Substitutions in a minibinder against a Bifidobacterium tail assembly chaperone

The binding site on this Bifidobacterium tail assembly chaperone combines two kinds of chemistry. Its helices expose aliphatic and aromatic side chains, while acidic and basic residues border them. A binder must cover the nonpolar surface without leaving the polar groups deprived of both water and partners.

Target sequence: MAEPDYKPVEIQLDDTPDLPDVHLDVLGMKLDLPNLNSAELPLEVVQAVLLIKSKTVLDDTTAFQATSVFLAYFEHERPNFWAKLKTTDRPIAWINATVKAWAEQSGIDPKSVS

Starting design, an 84-residue minibinder: DEDEEEDDESIFERIWNFIRARLIFRFLLDDGDLNPKTLKEILEVVEEFSDSVLRFVLSVLRRHSGGSSPDFRRVLRAVERRLQ

A model of the two together, with the target as the first chain:
């Protein structure tokens, strides 16, 4: 029996330490969110975070499309919160404050640009 | 040179404003009646946008203006007024 020269490396998932979850109280609701730097988010959310963190110049269309994943995340993964937003006063202010707090508690500085 | 009139917005400031703009479109492009309190907030937020964000918002609104609702047209006129 001939042995091939091909010796693939078997890939297994490591136990990497997770970053701490973010716990917010918004509109009287507890929101438990994965850390924005963690691997536990949907891939499109991870991509949007990495794009924002790269601090490359983004055209408006790309920036607009990247932000859609955050709204889709709440709509699909936190539907009770999304339903509450639709009935509350100032839903735009509430979602903006929520995403800012999520970023800050994840260790992302939304104000820092050099 | 006159090139330096506009403030540089931070990338995070633009991201926060585009989250707000995305939500505005989500509400305006739904086929249900818009809550009057939500319309009031939308009009207030439009007044807070920078000119660069408003120009992007205007381009999106104009592409979707066919068959638009009265609330949609009210927001469109507010954006146009802000850019004059």
């Amino acid at each position: 029996m001939a042995e091939p020269d091909y010796k693939p490396v078997e890939i297994q998932l490591d136990d990497t330490p997770d970053l701490p979850d973010v716990h917010l109280d918004v509109l009287g609701m507890k929101l438990d969110l994965p850390n924005l730097n963690s691997a536990e988010l949907p891939l499109e959310v991870v991509q949007a975070v990495l794009l924002i963190k790269s601090k490359t110049v983004l055209d408006d269309t790309t920036a607009f499309q990247a932000t859609s994943v955050f709204l889709a995340y709440f709509e699909h993964e936190r539907p009770n919160f999304w339903a509450k937003l639709k009935t509350t006063d100032r839903p735009i202010a509430w979602i903006n404050a929520t995403v800012k707090a999520w970023a800050e508690q994840s260790g992302i500085d939304p104000k820092s640009v050099s | 040179d006159e090139d330096e009139e506009e403030d540089d917005e931070s990338i995070f400031e633009r991201i926060w404003n585009f989250i707000r703009a995305r939500l505005i479109f989500r509400f305006l492009l739904d086929d249900g009646d818009l809550n009057p309190k939500t319309l009031k907030e939308i009009l207030e937020v439009v007044e807070e946008f920078s000119d660069s964000v408003l120009r992007f918002v205007l381009s999106v609104l104009r592409r979707h203006s066919g068959g638009s609702s009265p609330d949609f047209r009210r927001v469109l006129r507010a954006v146009e007024r802000r850019l004059q």

Binder helix 1 lies along the site, with helix 2 beside target residues D89 to A93 and helix 3 beside D60 to F64. All structures and effects described here come from computational prediction, and none is measured. Each trial is made from, and compared with, the best design so far, called the template.

Trial 1. R20H and F25M, both in helix 1, give a large predicted loss of binding. In the template, R20 rests against target I92 and N96, and F25 against target F64. The variant cannot be placed reliably on the target. Histidine lacks arginine's reach and methionine lacks an aromatic face, so either substitution may be responsible.

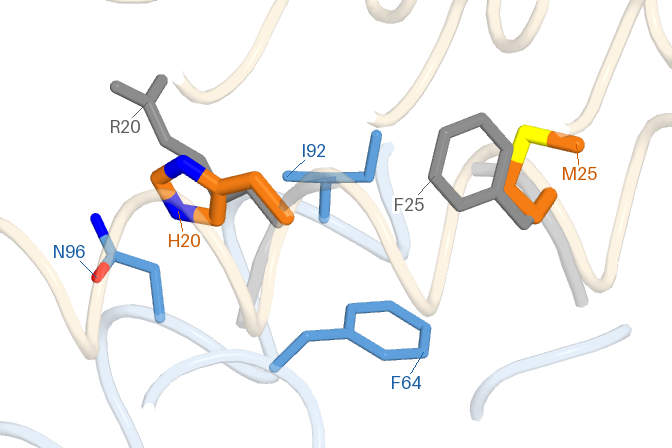
R20H and F25M, with old side chains in gray, new ones in orange, and target F64, I92 and N96 in blue. These views use one predicted model apiece and draw its polar contacts as dashes; the discussion ignores those that don't recur across predictions.

Trial 2. R20Q alone is predicted to diminish binding. Glutamine is polar but shorter than arginine and uncharged, and it may span target I92 and N96 less well. The modelled complex is too uncertain to confirm this.

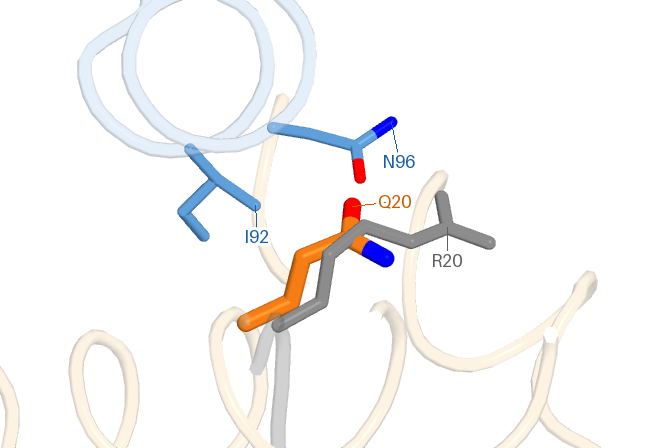
R20Q beside target I92 and N96.

Trial 3. R14T in helix 1 and K37E in helix 2 produce a predicted loss. The original residues form salt bridges, R14 with target D60 and K37 with target D89. The new contacts are unresolved, but threonine cannot supply a positive charge, and glutamate would plausibly repel D89.

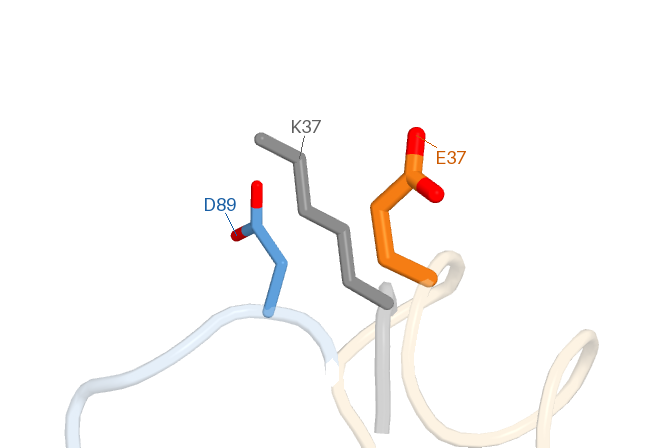
K37E beside target D89.

Trial 4. With F56Y in helix 3, predicted binding diminishes. F56 sits against target D60, T61 and F64. Tyrosine adds only a hydroxyl, which suggests that the ring tip lacks room or a suitable partner for a polar group, although no dependable structure of the variant emerges.

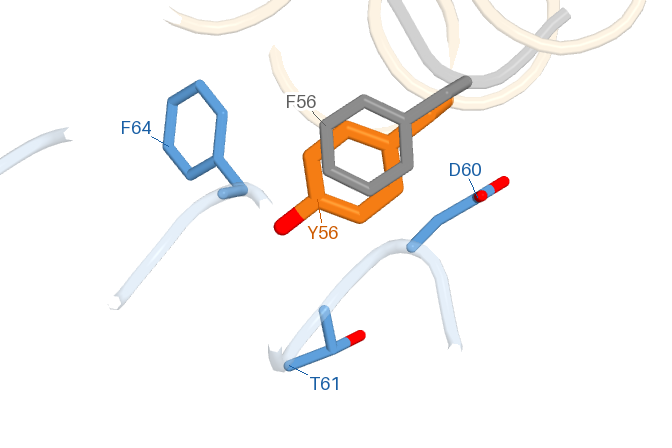
F56Y with target D60, T61 and F64.

Trial 5. F25Y in helix 1 and E41R in helix 2 are predicted to diminish binding sharply. F25 covers target F64, while E41 lies against target R90 and I92 and hydrogen bonds to the backbone of I92 and A93. These residues begin a helix, where exposed amide groups suit a carboxylate. Arginine cannot accept such bonds, a likely cost, but the variant's placement is uncertain and F25Y may contribute.

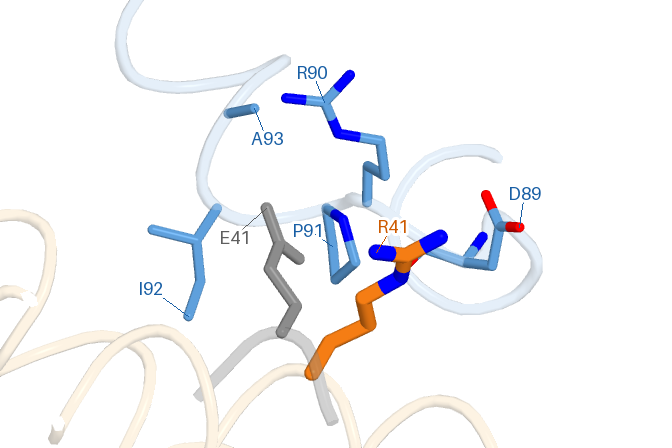
E41R beside target residues D89 to A93.

Trial 6. Pairing F12Y in helix 1 with E41R brings a large predicted loss. In the template, F12 contacts target I52, D109, S112 and V113; the variant has no well-defined binding mode. The recurrence of E41R casts suspicion on it and leaves the effect of the added hydroxyl unknown.

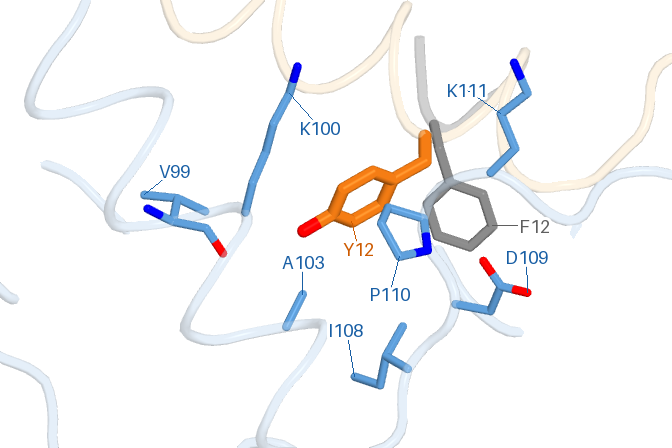
F12Y, laid onto the template's pose, with target V99, K100, A103 and I108 to K111.

Trial 7. I11V and L23I in helix 1 leave predicted binding essentially unchanged. The smaller V11 gives up target K55 and L58, and I23 keeps target L71, I92 and I95 but loses W82. Elsewhere, binder R26 gains target L71, while binder F12 and I15 lose target I52 and A63, respectively. The lost contacts appear dispensable or offset, and the starting design remains the template.

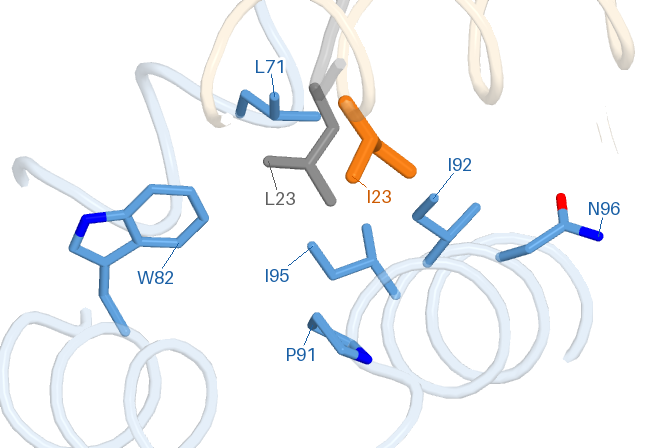
L23I among target L71, W82, I92 and I95.

Trial 8. V45M in helix 2 causes a large predicted loss. The compact valine touches target I92, as do binder R20, L23, I24 and E41. A longer side chain may crowd this junction or disturb the binder's own helices, though the prediction offers no trustworthy geometry for checking either idea.

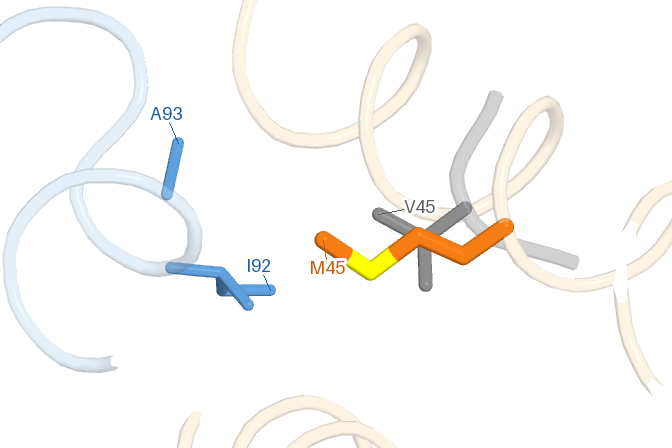
V45M near target I92 and A93.

Trial 9. I19L in helix 1 is predicted to boost binding. Leucine retains isoleucine's contacts with target T67 and V99 and adds L71 and N96. Moving the branch away from the backbone probably fits the same nonpolar volume better to this surface, and leucine also favors helices. Target I92 exchanges binder I24 and V45 for F27, and binder R26 approaches the like-charged target K86. I19L enters the template.

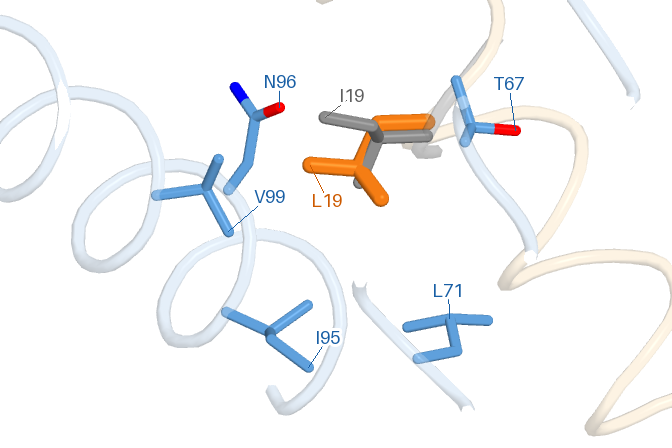
I19L with target T67, L71, N96 and V99.

Trial 10. R14L, L23F, D30S and E44Q together yield a large predicted loss. F23 keeps leucine's partners and adds target L85 and P91. However, L14 forfeits the salt bridge to target D60 and a hydrogen bond to the L58 backbone, and S30, in a loop, loses the salt bridge to target K86. Position 44 has no stable target contact in either form. The polar losses may outweigh the added packing, or the ring may fit poorly.

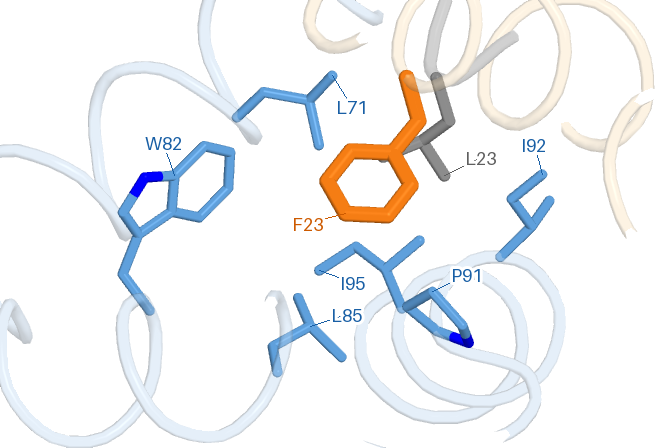
L23F among target L71, W82, L85, P91, I92 and I95.

Trial 11. E4R, R20K, I24V and E41R greatly diminish predicted binding. In the template, loop residue E4 has no lasting target contact and I24 only grazes target I92. The substitutions at R20 and E41, which both engage I92 and its neighbors, are therefore likelier causes, but the variant's own contacts cannot be established.

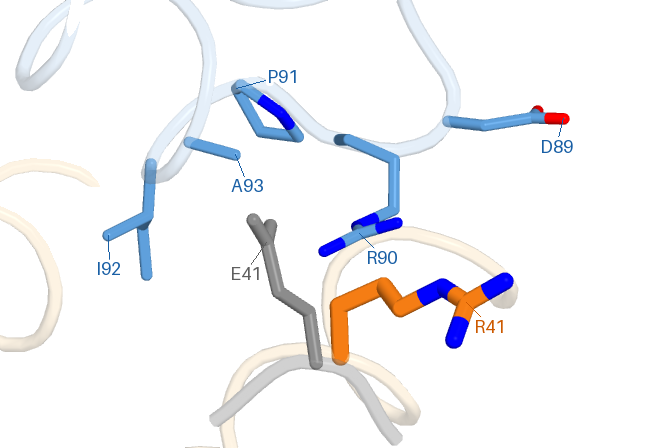
E41R with target D89, R90, P91, I92 and A93.

Trial 12. Combining L19F, R20F, F27E and F56L leads to a large predicted loss, with no reliable bound arrangement. Rigid rings at positions 19 and 20 may crowd the surface around target N96. F27E puts a charge where a ring covers the nonpolar target P91 and I92, and F56L removes an aromatic partner of target F64. Their shares cannot be separated.

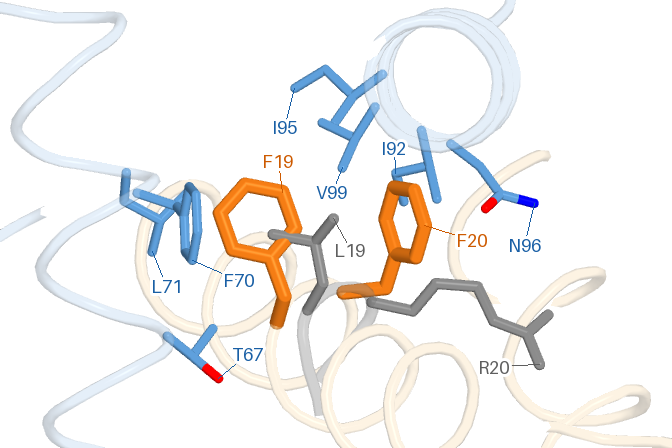
L19F and R20F with target T67, L71, I92, N96 and V99.

Trial 13. E4A and L23M give a large predicted gain. Neither residue at position 4 makes a persistent target contact. M23 keeps target L71, W82, I92 and I95 and extends to L85, while binder F27 and K37 cease packing against target I92 and D89, respectively. Phenylalanine also reaches L85 in trial 10, so methionine's flexibility may matter as well as its reach. L23M is the likelier contributor, though it is not tested alone. Both substitutions join the template.

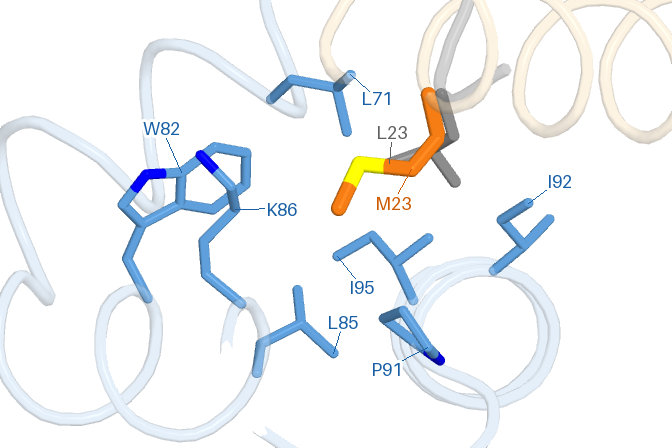
L23M among target L71, W82, L85, I92 and I95.

Trial 14. E41I is predicted to diminish binding greatly. Isoleucine's side chain cannot reproduce glutamate's hydrogen bonds to the backbone of target I92 and A93, or complement the charge of target R90. Although the variant's position is uncertain, this single substitution isolates the value of E41 and suggests that nonpolar packing cannot replace its polar contacts.

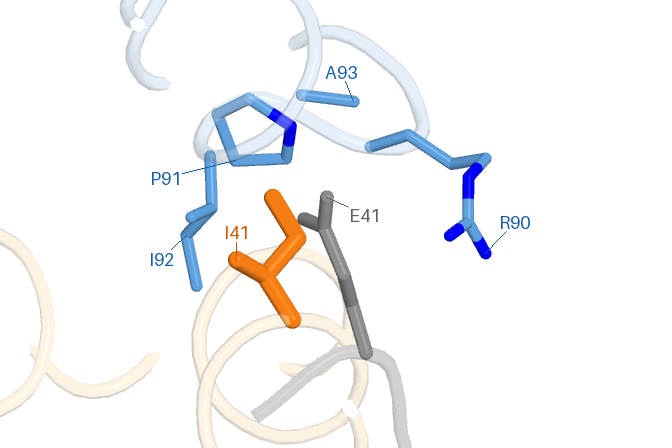
E41I, laid onto the template's pose, beside target residues R90 to A93.

Trial 15. F12L, E13D, F18Y and E41Q result in a large predicted loss. L12 keeps target P110 but loses I52 and I108, and position 13 remains without a steady partner. Y18 preserves the packing against target D60, A63 and F64 and adds a hydrogen bond to D60. Q41 bonds to the backbone of target I92 but no longer A93, and binder R14 loses its bond to target L58. Reduced packing at 12 and poorer backbone pairing at 41 are both plausible causes.

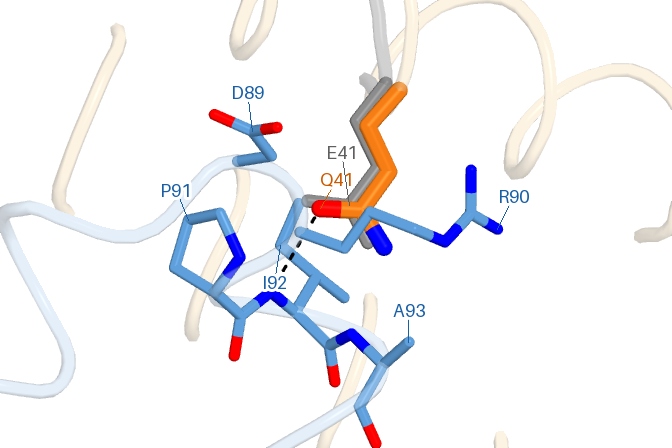
E41Q beside target residues D89 to A93.

Trial 16. E9R, F12M, R22N and S52R together boost predicted binding. In helix 3, R52 forms a salt bridge with target D60, where serine has no stable contact. In helix 1, N22 retains arginine's contacts with target F64, S68 and L71, including the F64 backbone hydrogen bond, and its short amide also bonds to T67. M12 keeps target I52 and trades I108 and P110 for K55 and D109, while R9 only brushes target K111. Binder R26 gains target L71. The new polar contacts may explain the predicted gain, but none is isolated. All four substitutions pass into the template.

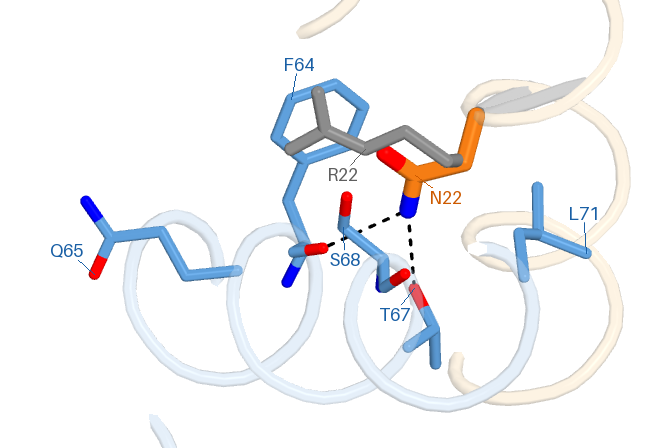
R22N with target F64, T67, S68 and L71.

Trial 17. D8Y, R14H, R26E and E41R bring a large predicted loss. Y8 touches target K55 and P110 but loses the K55 salt bridge, and H14 no longer engages target D60. E26 places a negative charge beside target E75, the former salt bridge partner of R26. R41 pairs with target D89, but loses the backbone hydrogen bonds and sits near the positive target R90. Poorer charge matching is a reasonable explanation, and the template is retained.

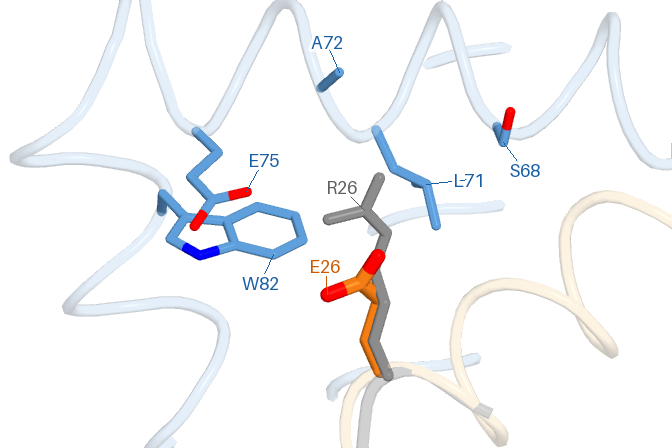
R26E with target S68, L71, E75 and W82.

The best design overall is that of trial 16. It carries E4A, E9R, F12M, I19L, R22N, L23M and S52R, and shows a large predicted gain over the start.

Final sequence: DEDAEEDDRSIMERIWNFLRANMIFRFLLDDGDLNPKTLKEILEVVEEFSDRVLRFVLSVLRRHSGGSSPDFRRVLRAVERRLQ

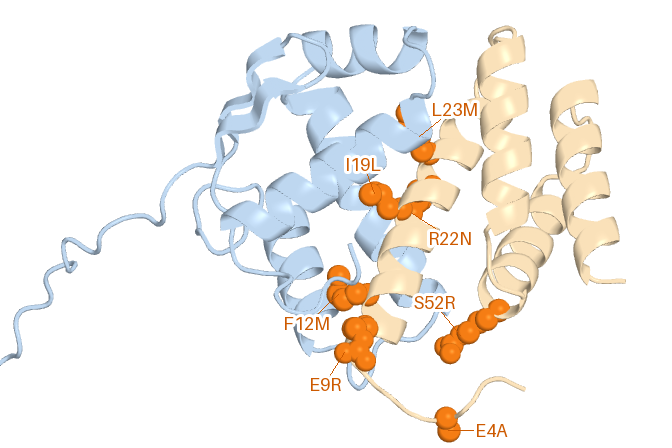
The final complex, with the target in pale blue, the binder in pale orange, and side chains that differ from the start as orange spheres.

For this target, the predictions favor a nonpolar core on binder helix 1, with leucine at 19 against target T67, L71 and V99, and probably a flexible methionine at 23 among target L71, W82, L85, I92 and I95. Phenylalanines at 18, 25 and 56 surround target F64, and R20 spans target I92 and N96. On helix 2, they favor glutamate at 41, facing the backbone of target I92 and A93, and a compact valine at 45.

Around this core, the favored design matches charges: binder R14 and R52 with target D60, binder R26 with target E75, and binder D8 and D30 with target K55 and K86. Asparagine at 22 adds a hydrogen bond to target T67. Support for these choices comes only from combined substitutions. The predictions argue most directly against glutamine at 20, methionine at 45, tyrosine at 56 and isoleucine at 41, and every variant that replaces E41 shows a large predicted loss.